The target is an HTH merR-type domain-containing protein from Bradyrhizobium.

Target sequence: MTDLLKDYAPRPQLAEQLGVSEKTLIRWELDGRGPPVTRVGRTPLYYIPSAMQWLRAQERAPDKAA

Starting nanobody, numbered sequentially along the chain: QVQLQESGGGLVQAGGSLRLSCAASGSISTRAIRGWYRQAPGKQRELVAHSLAGGTTHYADSVKGRFTISRDNAKNTVYLQMNSLKPEDTAVYYCNALDLGSGDRPESYWGQGTQVTVSS

In silico complex, binder last:
């Protein structure tokens, strides 16, 4: 049995880990930026490995200017 | 003037241990994501460990089980405990703080680095 949702975080949990508000995550989603969002029905979920890849892209100060 | 300051580097024999420290100035939020990176001569800088704002940690595969990142929020300081050191761990180690709080412009800060040399 594969736990297909064990690597997903709901918005409140990801916001806590990134140190941002849920409103920030919502704004990023609407702007087409931020960590990738997967929707299961009406529920936004974040696949943790993809969110971590996105985070690593944010850590490179000179390469973030774009 | 210095936003992040590493300490604790040095020369150590293979199999030994070192603890690196990275103190952040009070202008850097204790909610910032903190990390350790390393760069060996002629190589790209690579991630060693993260400590997320909520406390979750992640490690590069090459250091799992040997290195531990930790935080002391009262001192706004992160540590990297490095055990079972190998010659291939030889590099300049940099700490990083990434503040995503506003969401408009991430603020990324880098230390100047501390040399770690592991002799065989």
């Amino acid at each position: 049995m594969t736990d297909l949702l064990k690597d997903y975080a709901p918005r409140p949990q990801l916001a806590e880990q990134l140190g941002v508000s849920e409103k920030t995550l919502i704004r990023w989603e609407l702007d087409g930026r931020g960590p990738p969002v997967t929707r299961v029905g009406r529920t936004p979920l974040y696949y943790i490995p993809s969110a971590m890849q996105w985070l690593r892209a944010q850590e490179r100060a000179p390469d973030k200017a774009a | 003037q210095v936003q992040l300051q590493e300490s604790g580097g040095g020369l150590v024999q293979a199999g030994g241990s070192l603890r690196l420290s990275c103190a952040a100035s009070g202008s850097i939020s204790t909610r910032a994501i903190r990390g350790w990176y390393r760069q060996a001569p002629g190589k790209q800088r690579e991630l060693v460990a993260h400590s997320l704002a909520g406390g979750t940690t992640h490690y590069a595969d090459s250091v799992k089980g040997r290195f531990t990142i930790s935080r002391d929020n009262a001192k706004n300081t992160v540590y990297l405990q490095m055990n079972s050191l190998k010659p291939e761990d030889t590099a300049v180690y940099y700490c990083n703080a990434l503040d995503l709080g506003s969401g408009d412009r991430p603020e990324s800060y880098w230390g100047q680095g501390t040399q770690v040399t592991v002799s065989s």

All structures and binding effects described here are inferred by computation rather than measured.

## Step 1: Positions 33 and 103

With Ile33Tyr + Gly103Arg in place, the binder is predicted to fall far below the starting design, which remains the incumbent. In that design, Ile33 of CDR1 rests against the target's Leu18 and Leu55, while the backbone of Gly103 in CDR3 hydrogen-bonds to the target's Trp28 and Arg33. The mutant cannot be placed reliably. Both replacements add bulk, but their effects cannot be separated here.

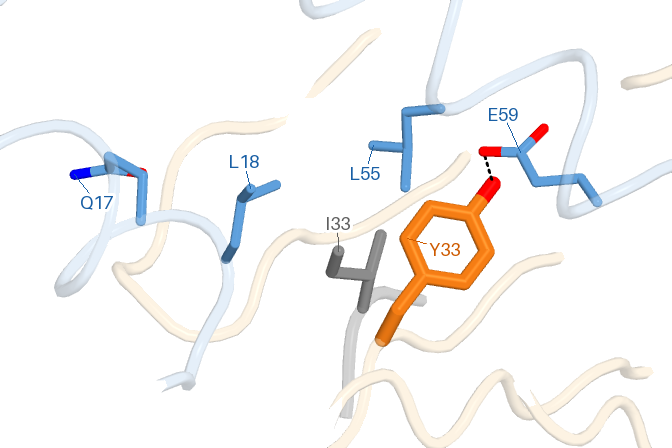
Ile33Tyr beside target Gln17, Leu18, Leu55 and Glu59, with the old side chain gray, the new one orange and target residues blue. Here and below, any dashes link polar atoms that lie close in one sampled model; the discussion ignores those that don't recur across predictions.

## Step 2: Positions 100 and 106

The Leu100Phe + Pro106Phe mutant looks like an improvement in the predictions and becomes the incumbent. Both sites lie in CDR3. Leu100 touches target Leu18, Trp54 and Gln58, whereas Phe100 lies against Leu18, Val20, Trp28, Trp54 and Leu55. Pro106 only grazes the target's Gln58, but Phe106 meets Trp28, Trp54 and Gln58.

Elsewhere, the binder's His50 gains contact with target Met52, and its Asn96 and Trp110 with Glu59. The aromatic rings plausibly cover this largely hydrophobic surface more fully, although neither mutation can be credited alone.

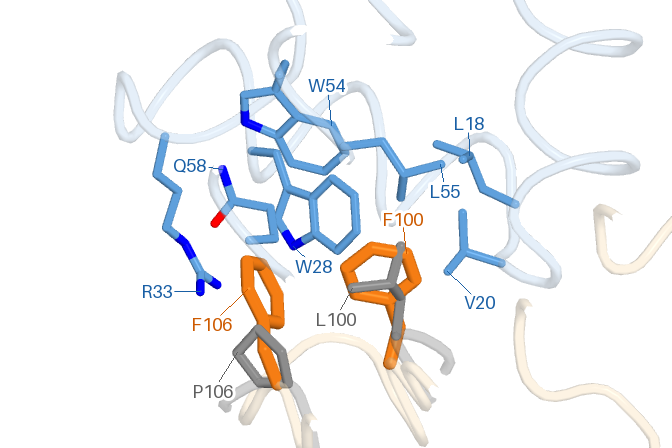
Leu100Phe + Pro106Phe with target Leu18, Val20, Trp28, Arg33, Trp54, Leu55 and Gln58.

## Step 3: Position 103

Applied to the incumbent, Gly103Ser strongly disfavors predicted binding and is dropped. Glycine's backbone bonds to target Trp28 and Arg33 give way to a model with no dependable binding pose. Since serine is small, the result suggests that this position has almost no spare room, or needs a backbone conformation that glycine adopts most easily.

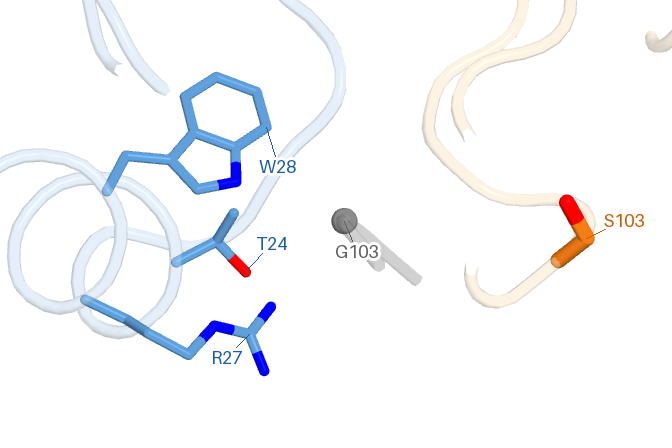
Gly103Ser overlaid on the earlier pose, with target Thr24, Arg27 and Trp28.

## Step 4: Position 103

The Gly103Phe variant is predicted to be a much weaker binder than the incumbent and is set aside. Phe103 makes no consistent target contact in place of glycine's hydrogen bonds. Its neighbors suffer too: Ser102 loses a backbone hydrogen bond to the target's Arg27, and Asp104 loses its salt bridge to the same arginine. The ring appears to dislodge this stretch of CDR3.

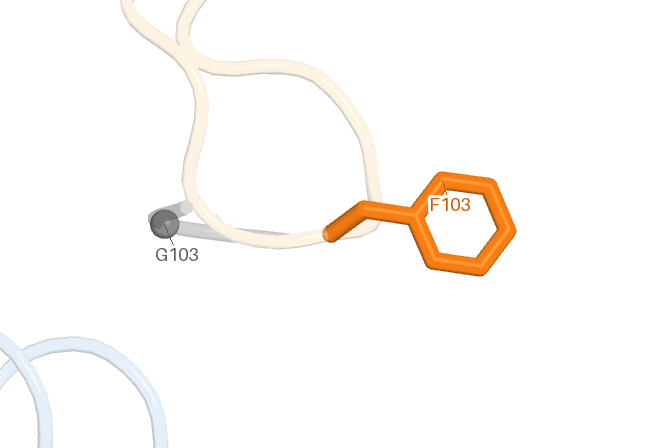
Gly103Phe with the old binder overlaid on the new pose and no target residue near enough to draw.

## Step 5: Position 50

For predicted binding, His50Arg is inconsequential, so the incumbent stays. His50, in CDR2, touches target Met52, Leu55 and Glu59 and hydrogen-bonds to Glu59. Arginine keeps the Leu55 contact and forms a salt bridge with Glu59, but brings its positive charge close to the target's Arg56. The binder's Leu47 loses contact with Arg56, while its Arg31 gains a hydrogen bond to the backbone of target Glu16. Gains and losses seem to cancel.

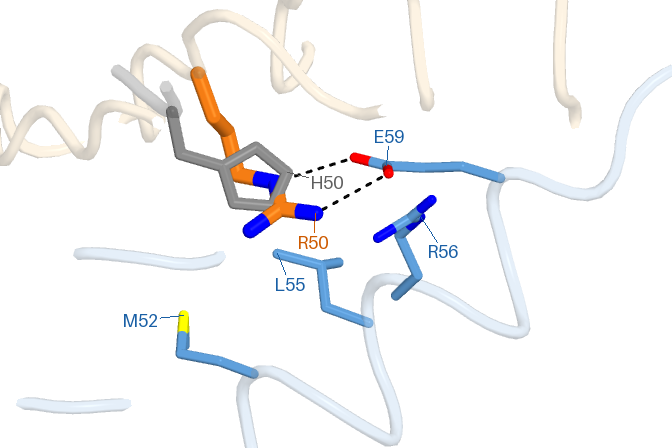
His50Arg with target Met52, Leu55, Arg56 and Glu59.

## Step 6: Positions 52 and 104

With Leu52Gly + Asp104Trp in place, the binder underperforms the incumbent by a wide predicted margin and is discarded. No trustworthy pose emerges. Glycine removes the CDR2 side chain that lies against target Gln17 and Met52, and tryptophan removes the CDR3 charge that pairs with target Arg27. Either loss could be responsible.

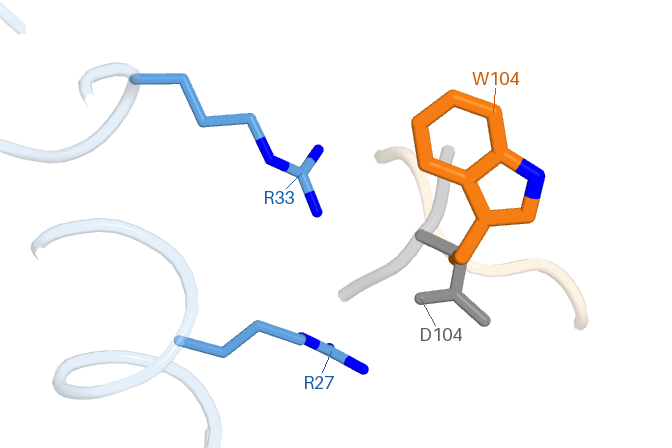
Asp104Trp overlaid on the earlier pose, with target Arg27 and Arg33.

## Step 7: Position 55

The Gly55Tyr mutant looks like a large setback in the modelling and is not kept. Gly55 of CDR2 offers a backbone hydrogen bond to the target's Gln17, and with tyrosine the binder's placement becomes uncertain. Glycine permits tight turns that other residues make with difficulty, so the mutation may distort the loop that presents this bond.

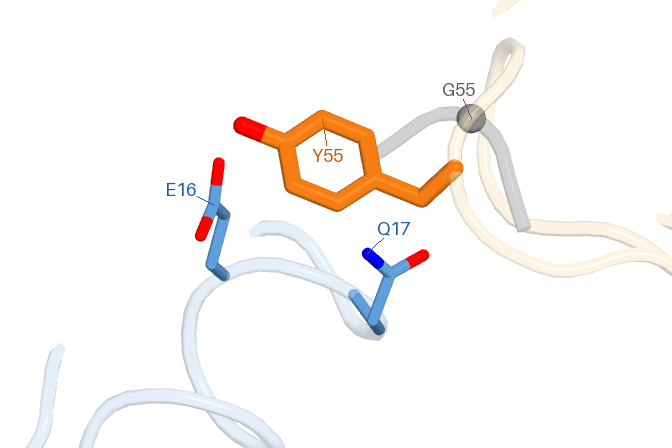
Gly55Tyr overlaid on the earlier pose, with target Glu16 and Gln17.

## Step 8: Positions 31 and 98

Applied to the incumbent, Arg31Leu + Leu98Pro disfavors computed binding and is dropped. Arg31 in CDR1 only brushes target Glu16 and Gly19, and leucine finds no stable contact. In CDR3, Leu98 touches target Leu55, Gln58 and Glu59, of which proline retains only Glu59.

The binder's Ala53 gains contact with target Gln17, but Gly54 and Gly55 lose backbone bonds to Glu16 and Gln17 respectively, and Phe100 leaves target Leu18. Proline's restricted backbone might shift the binder, though its effect is not isolated.

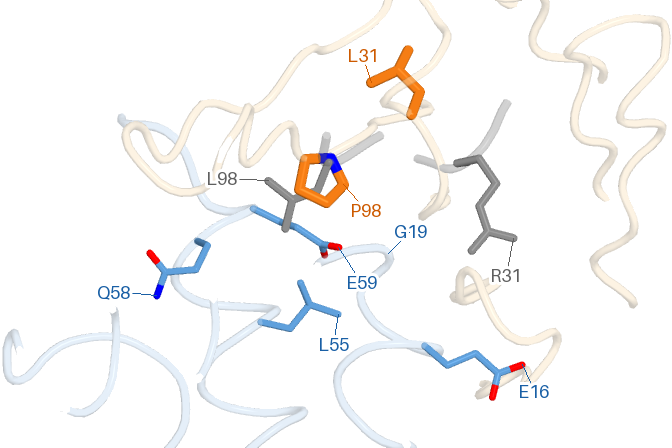
Arg31Leu + Leu98Pro with target Glu16, Gly19, Leu55, Gln58 and Glu59.

## Step 9: Positions 50 and 103

The His50Trp + Gly103Asp variant is a far weaker predicted binder, and the incumbent stands. Trp50 touches target Met52, Leu55 and Arg56 but lacks histidine's hydrogen bond to Glu59. Asp103 gives up glycine's backbone bonds and finds no lasting partner.

The binder's Asp104 gains a salt bridge to target Arg33, while Gly55, Asn96 and Ser102 lose their respective links to target Gln17, Glu59 and Arg27. Given the earlier results at position 103, tryptophan need not be the cause.

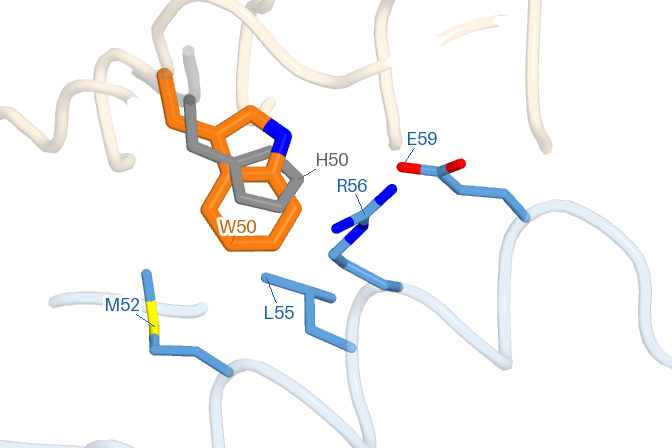
His50Trp with target Met52, Leu55, Arg56 and Glu59.

## Step 10: Position 58

For binding to the target, His58Tyr is predicted to be beneficial, and it is carried forward. Histidine at this CDR2 position touches target Met52. Tyrosine preserves that contact and also reaches Ile48. Its larger ring probably buries more of these nonpolar helix side chains.

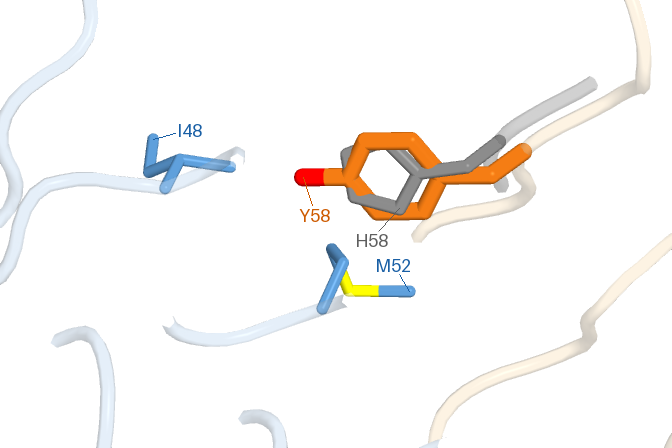
His58Tyr with target Ile48 and Met52.

## Step 11: Position 103

With Gly103Ser in place, now alongside Tyr58, the binder is predicted to underperform the incumbent, and glycine is retained. Ser103 loses the backbone bonds to target Trp28 and Arg33 and forms nothing persistent instead. The binder's Asp104 picks up a salt bridge to Arg33, which apparently does not repay the loss.

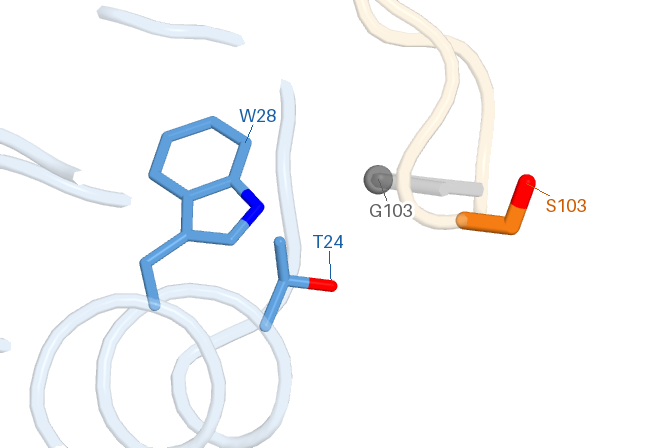
Gly103Ser with target Thr24 and Trp28.

## Step 12: Position 53

In the predictions, the Ala53His mutant looks like a major step backward, so alanine stays. Histidine preserves this CDR2 residue's backbone-to-backbone hydrogen bond with target Gln17 and adds contact with Gly19. These contacts do not explain the decline, and an added contact evidently need not improve a design.

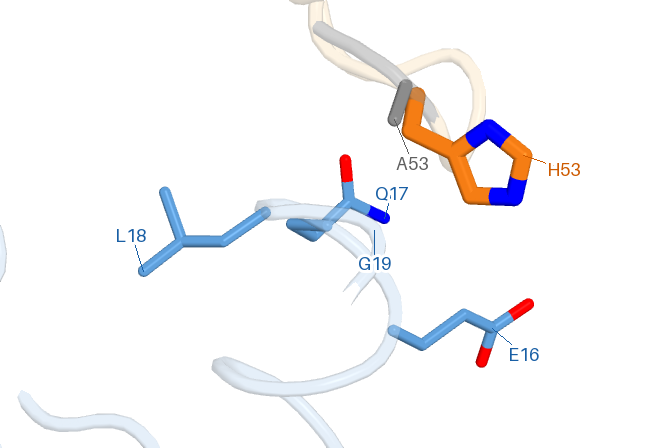
Ala53His with target Glu16, Gln17, Leu18 and Gly19.

## Step 13: Position 33

Applied to the incumbent, Ile33Trp heavily disfavors modelled binding and is rejected. Isoleucine sits against target Leu18 and Leu55, whereas tryptophan yields no credible pose. The space probably suits a compact aliphatic side chain better than a broad ring, a reading consistent with the tyrosine in step 1.

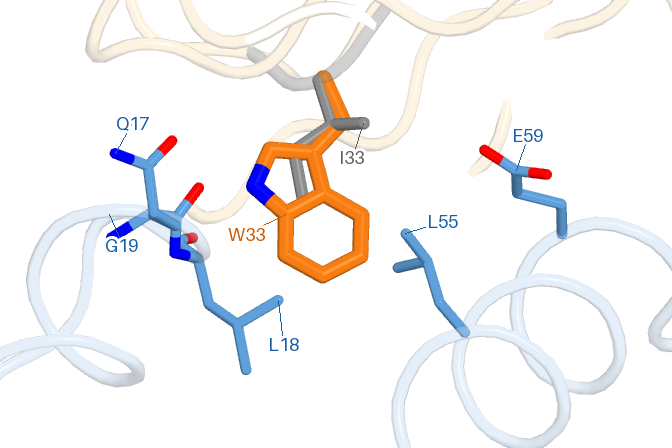
Ile33Trp overlaid on the earlier pose, with target Gln17, Leu18, Gly19, Leu55 and Glu59.

## Step 14: Position 108

The Ser108Leu variant is predicted to be a stronger binder than the incumbent and replaces it. Ser108 in CDR3 hydrogen-bonds to the backbone of target Glu59, while leucine instead nestles against that residue. The binder's Asn96 no longer packs against Glu59, nor Phe106 against target Trp28. Glutamate has nonpolar carbons below its charged tip, and covering them may be worth more than serine's bond.

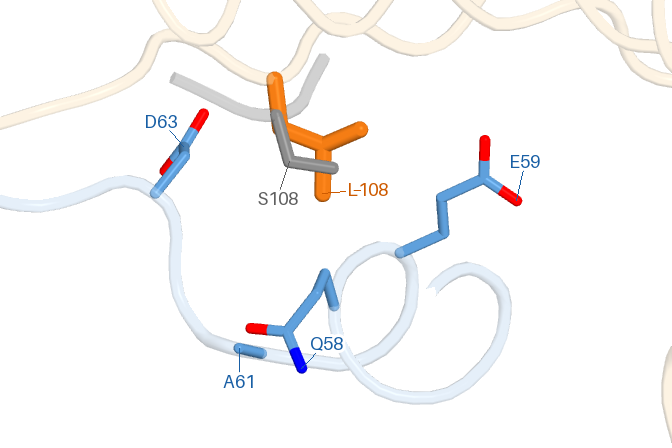
Ser108Leu with target Gln58, Glu59, Ala61 and Asp63.

## Step 15: Position 50

For predicted binding, His50Asn is very harmful, and histidine is kept. Asparagine only skims target Met52, Arg56 and Glu59, giving up both the Leu55 contact and the hydrogen bond to Glu59. The binder's Tyr58 also loses target Ile48, and Trp110 loses Glu59. Polarity alone seems insufficient, since the side chain must also reach its partners.

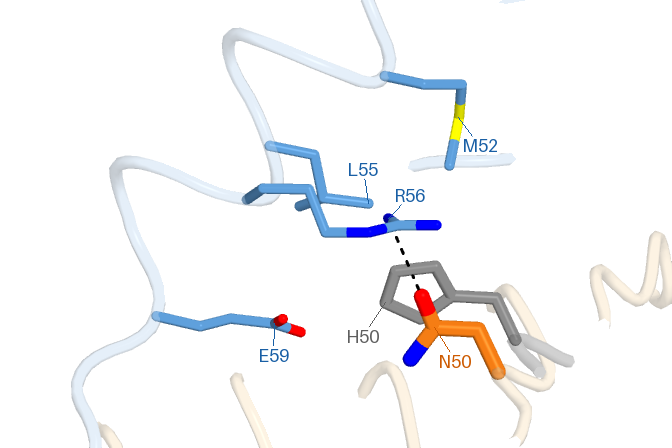
His50Asn with target Met52, Leu55, Arg56 and Glu59.

## Step 16: Positions 53 and 100

With Ala53Ser + Phe100Asn in place, the binder is computed to trail the incumbent badly and is discarded. Ala53 bonds through its backbone to target Gln17, and Phe100 now spans target Leu18, Val20, Trp28, Trp54, Leu55 and Gln58. The mutant has no well-defined pose. A small amide is a poor chemical match for that hydrophobic patch, although serine may contribute too.

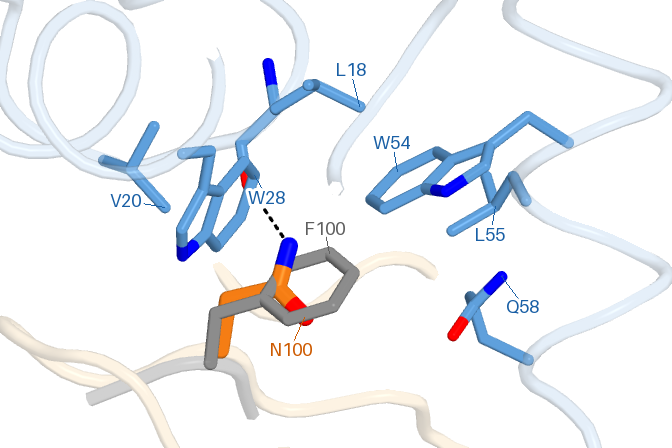
Phe100Asn with target Leu18, Val20, Trp28, Trp54, Leu55 and Gln58.

## Step 17: Positions 50 and 108

The His50Tyr + Leu108Asn mutant looks like a severe decline in the predictions, leaving the incumbent unchanged. Tyr50 touches target Met52, Leu55 and Arg56 but, like tryptophan, makes no hydrogen bond to Glu59. Asn108 still meets Glu59, with a more polar side chain than leucine, and Phe106 regains target Trp28. The missing bond is a plausible cause, but either mutation could matter.

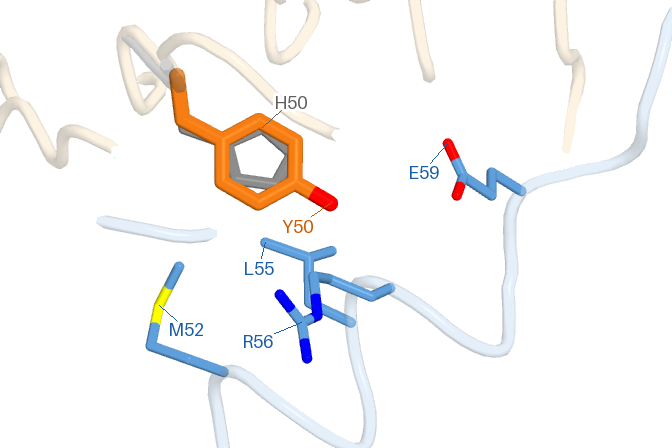
His50Tyr with target Met52, Leu55, Arg56 and Glu59.

## Step 18: Position 54

Applied to the incumbent, Gly54Trp sharply disfavors predicted binding and is dropped. The binder's Gly54 makes backbone hydrogen bonds to target Glu16 and Gln17. Tryptophan merely leans against Glu16, and neighboring Gly55 loses its own bond to Gln17. The bulky residue probably reshapes the CDR2 turn.

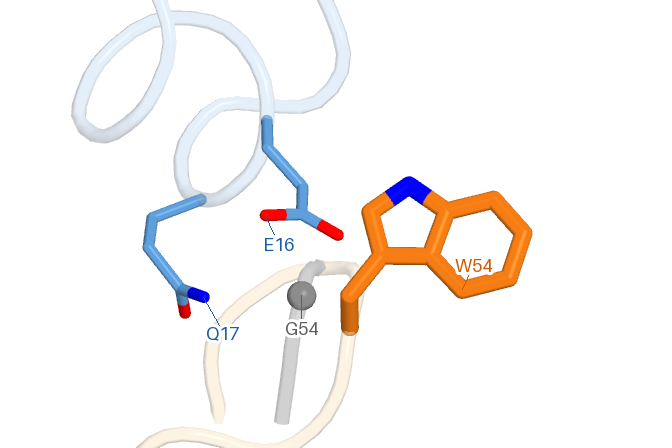
Gly54Trp with target Glu16 and Gln17.

## The resulting design

The best design is the incumbent from step 14, carrying His58Tyr + Leu100Phe + Pro106Phe + Ser108Leu. It is predicted to bind far better than the starting nanobody, with moderate confidence in the modelled interface.

Final sequence: QVQLQESGGGLVQAGGSLRLSCAASGSISTRAIRGWYRQAPGKQRELVAHSLAGGTTYYADSVKGRFTISRDNAKNTVYLQMNSLKPEDTAVYYCNALDFGSGDRFELYWGQGTQVTVSS

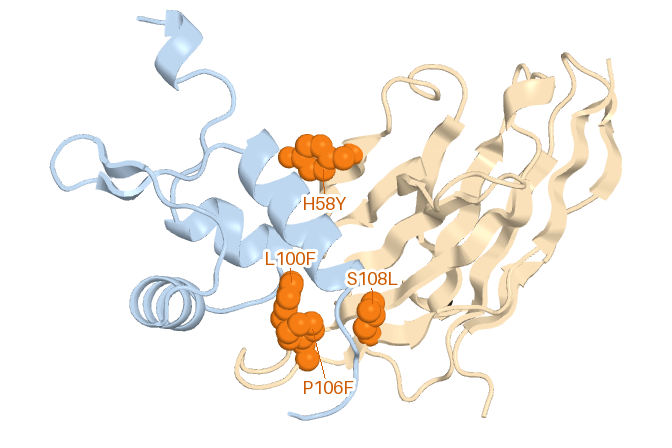
The whole final complex, with the target pale blue, the binder pale orange and side chains that differ from the start as orange spheres.

## What the predictions favor

The predictions favor hydrophobic side chains sized to their sites. The binder's Phe100 covers the target patch around Leu18, Val20, Trp28, Trp54 and Leu55. Phe106 arrives with it but is not among the final model's main contacts, so its own value is uncertain. Tyr58 suits target Ile48 and Met52, and the compact Ile33 suits Leu18 and Leu55.

Target Glu59 is surrounded by hydrogen bonds from the binder's Tyr37, His50 and Asn96 and by contacts from Leu108 and Trp110. Position 50 appears to need a side chain that both bonds to this glutamate and reaches target Leu55, as histidine and arginine do.

Elsewhere, the backbone does much of the work. Binder residues Ala53 to Thr56 grip target Glu16 and Gln17. In CDR3, Ser102 bonds to target Thr24 and Arg27 and Gly103 to Trp28 and Arg33, while the acidic Asp104 pairs with Arg27. The predictions argue against large rings at binder positions 33, 53, 54 and 55, against losing the Glu59 bond at position 50, and most consistently against replacing Gly103.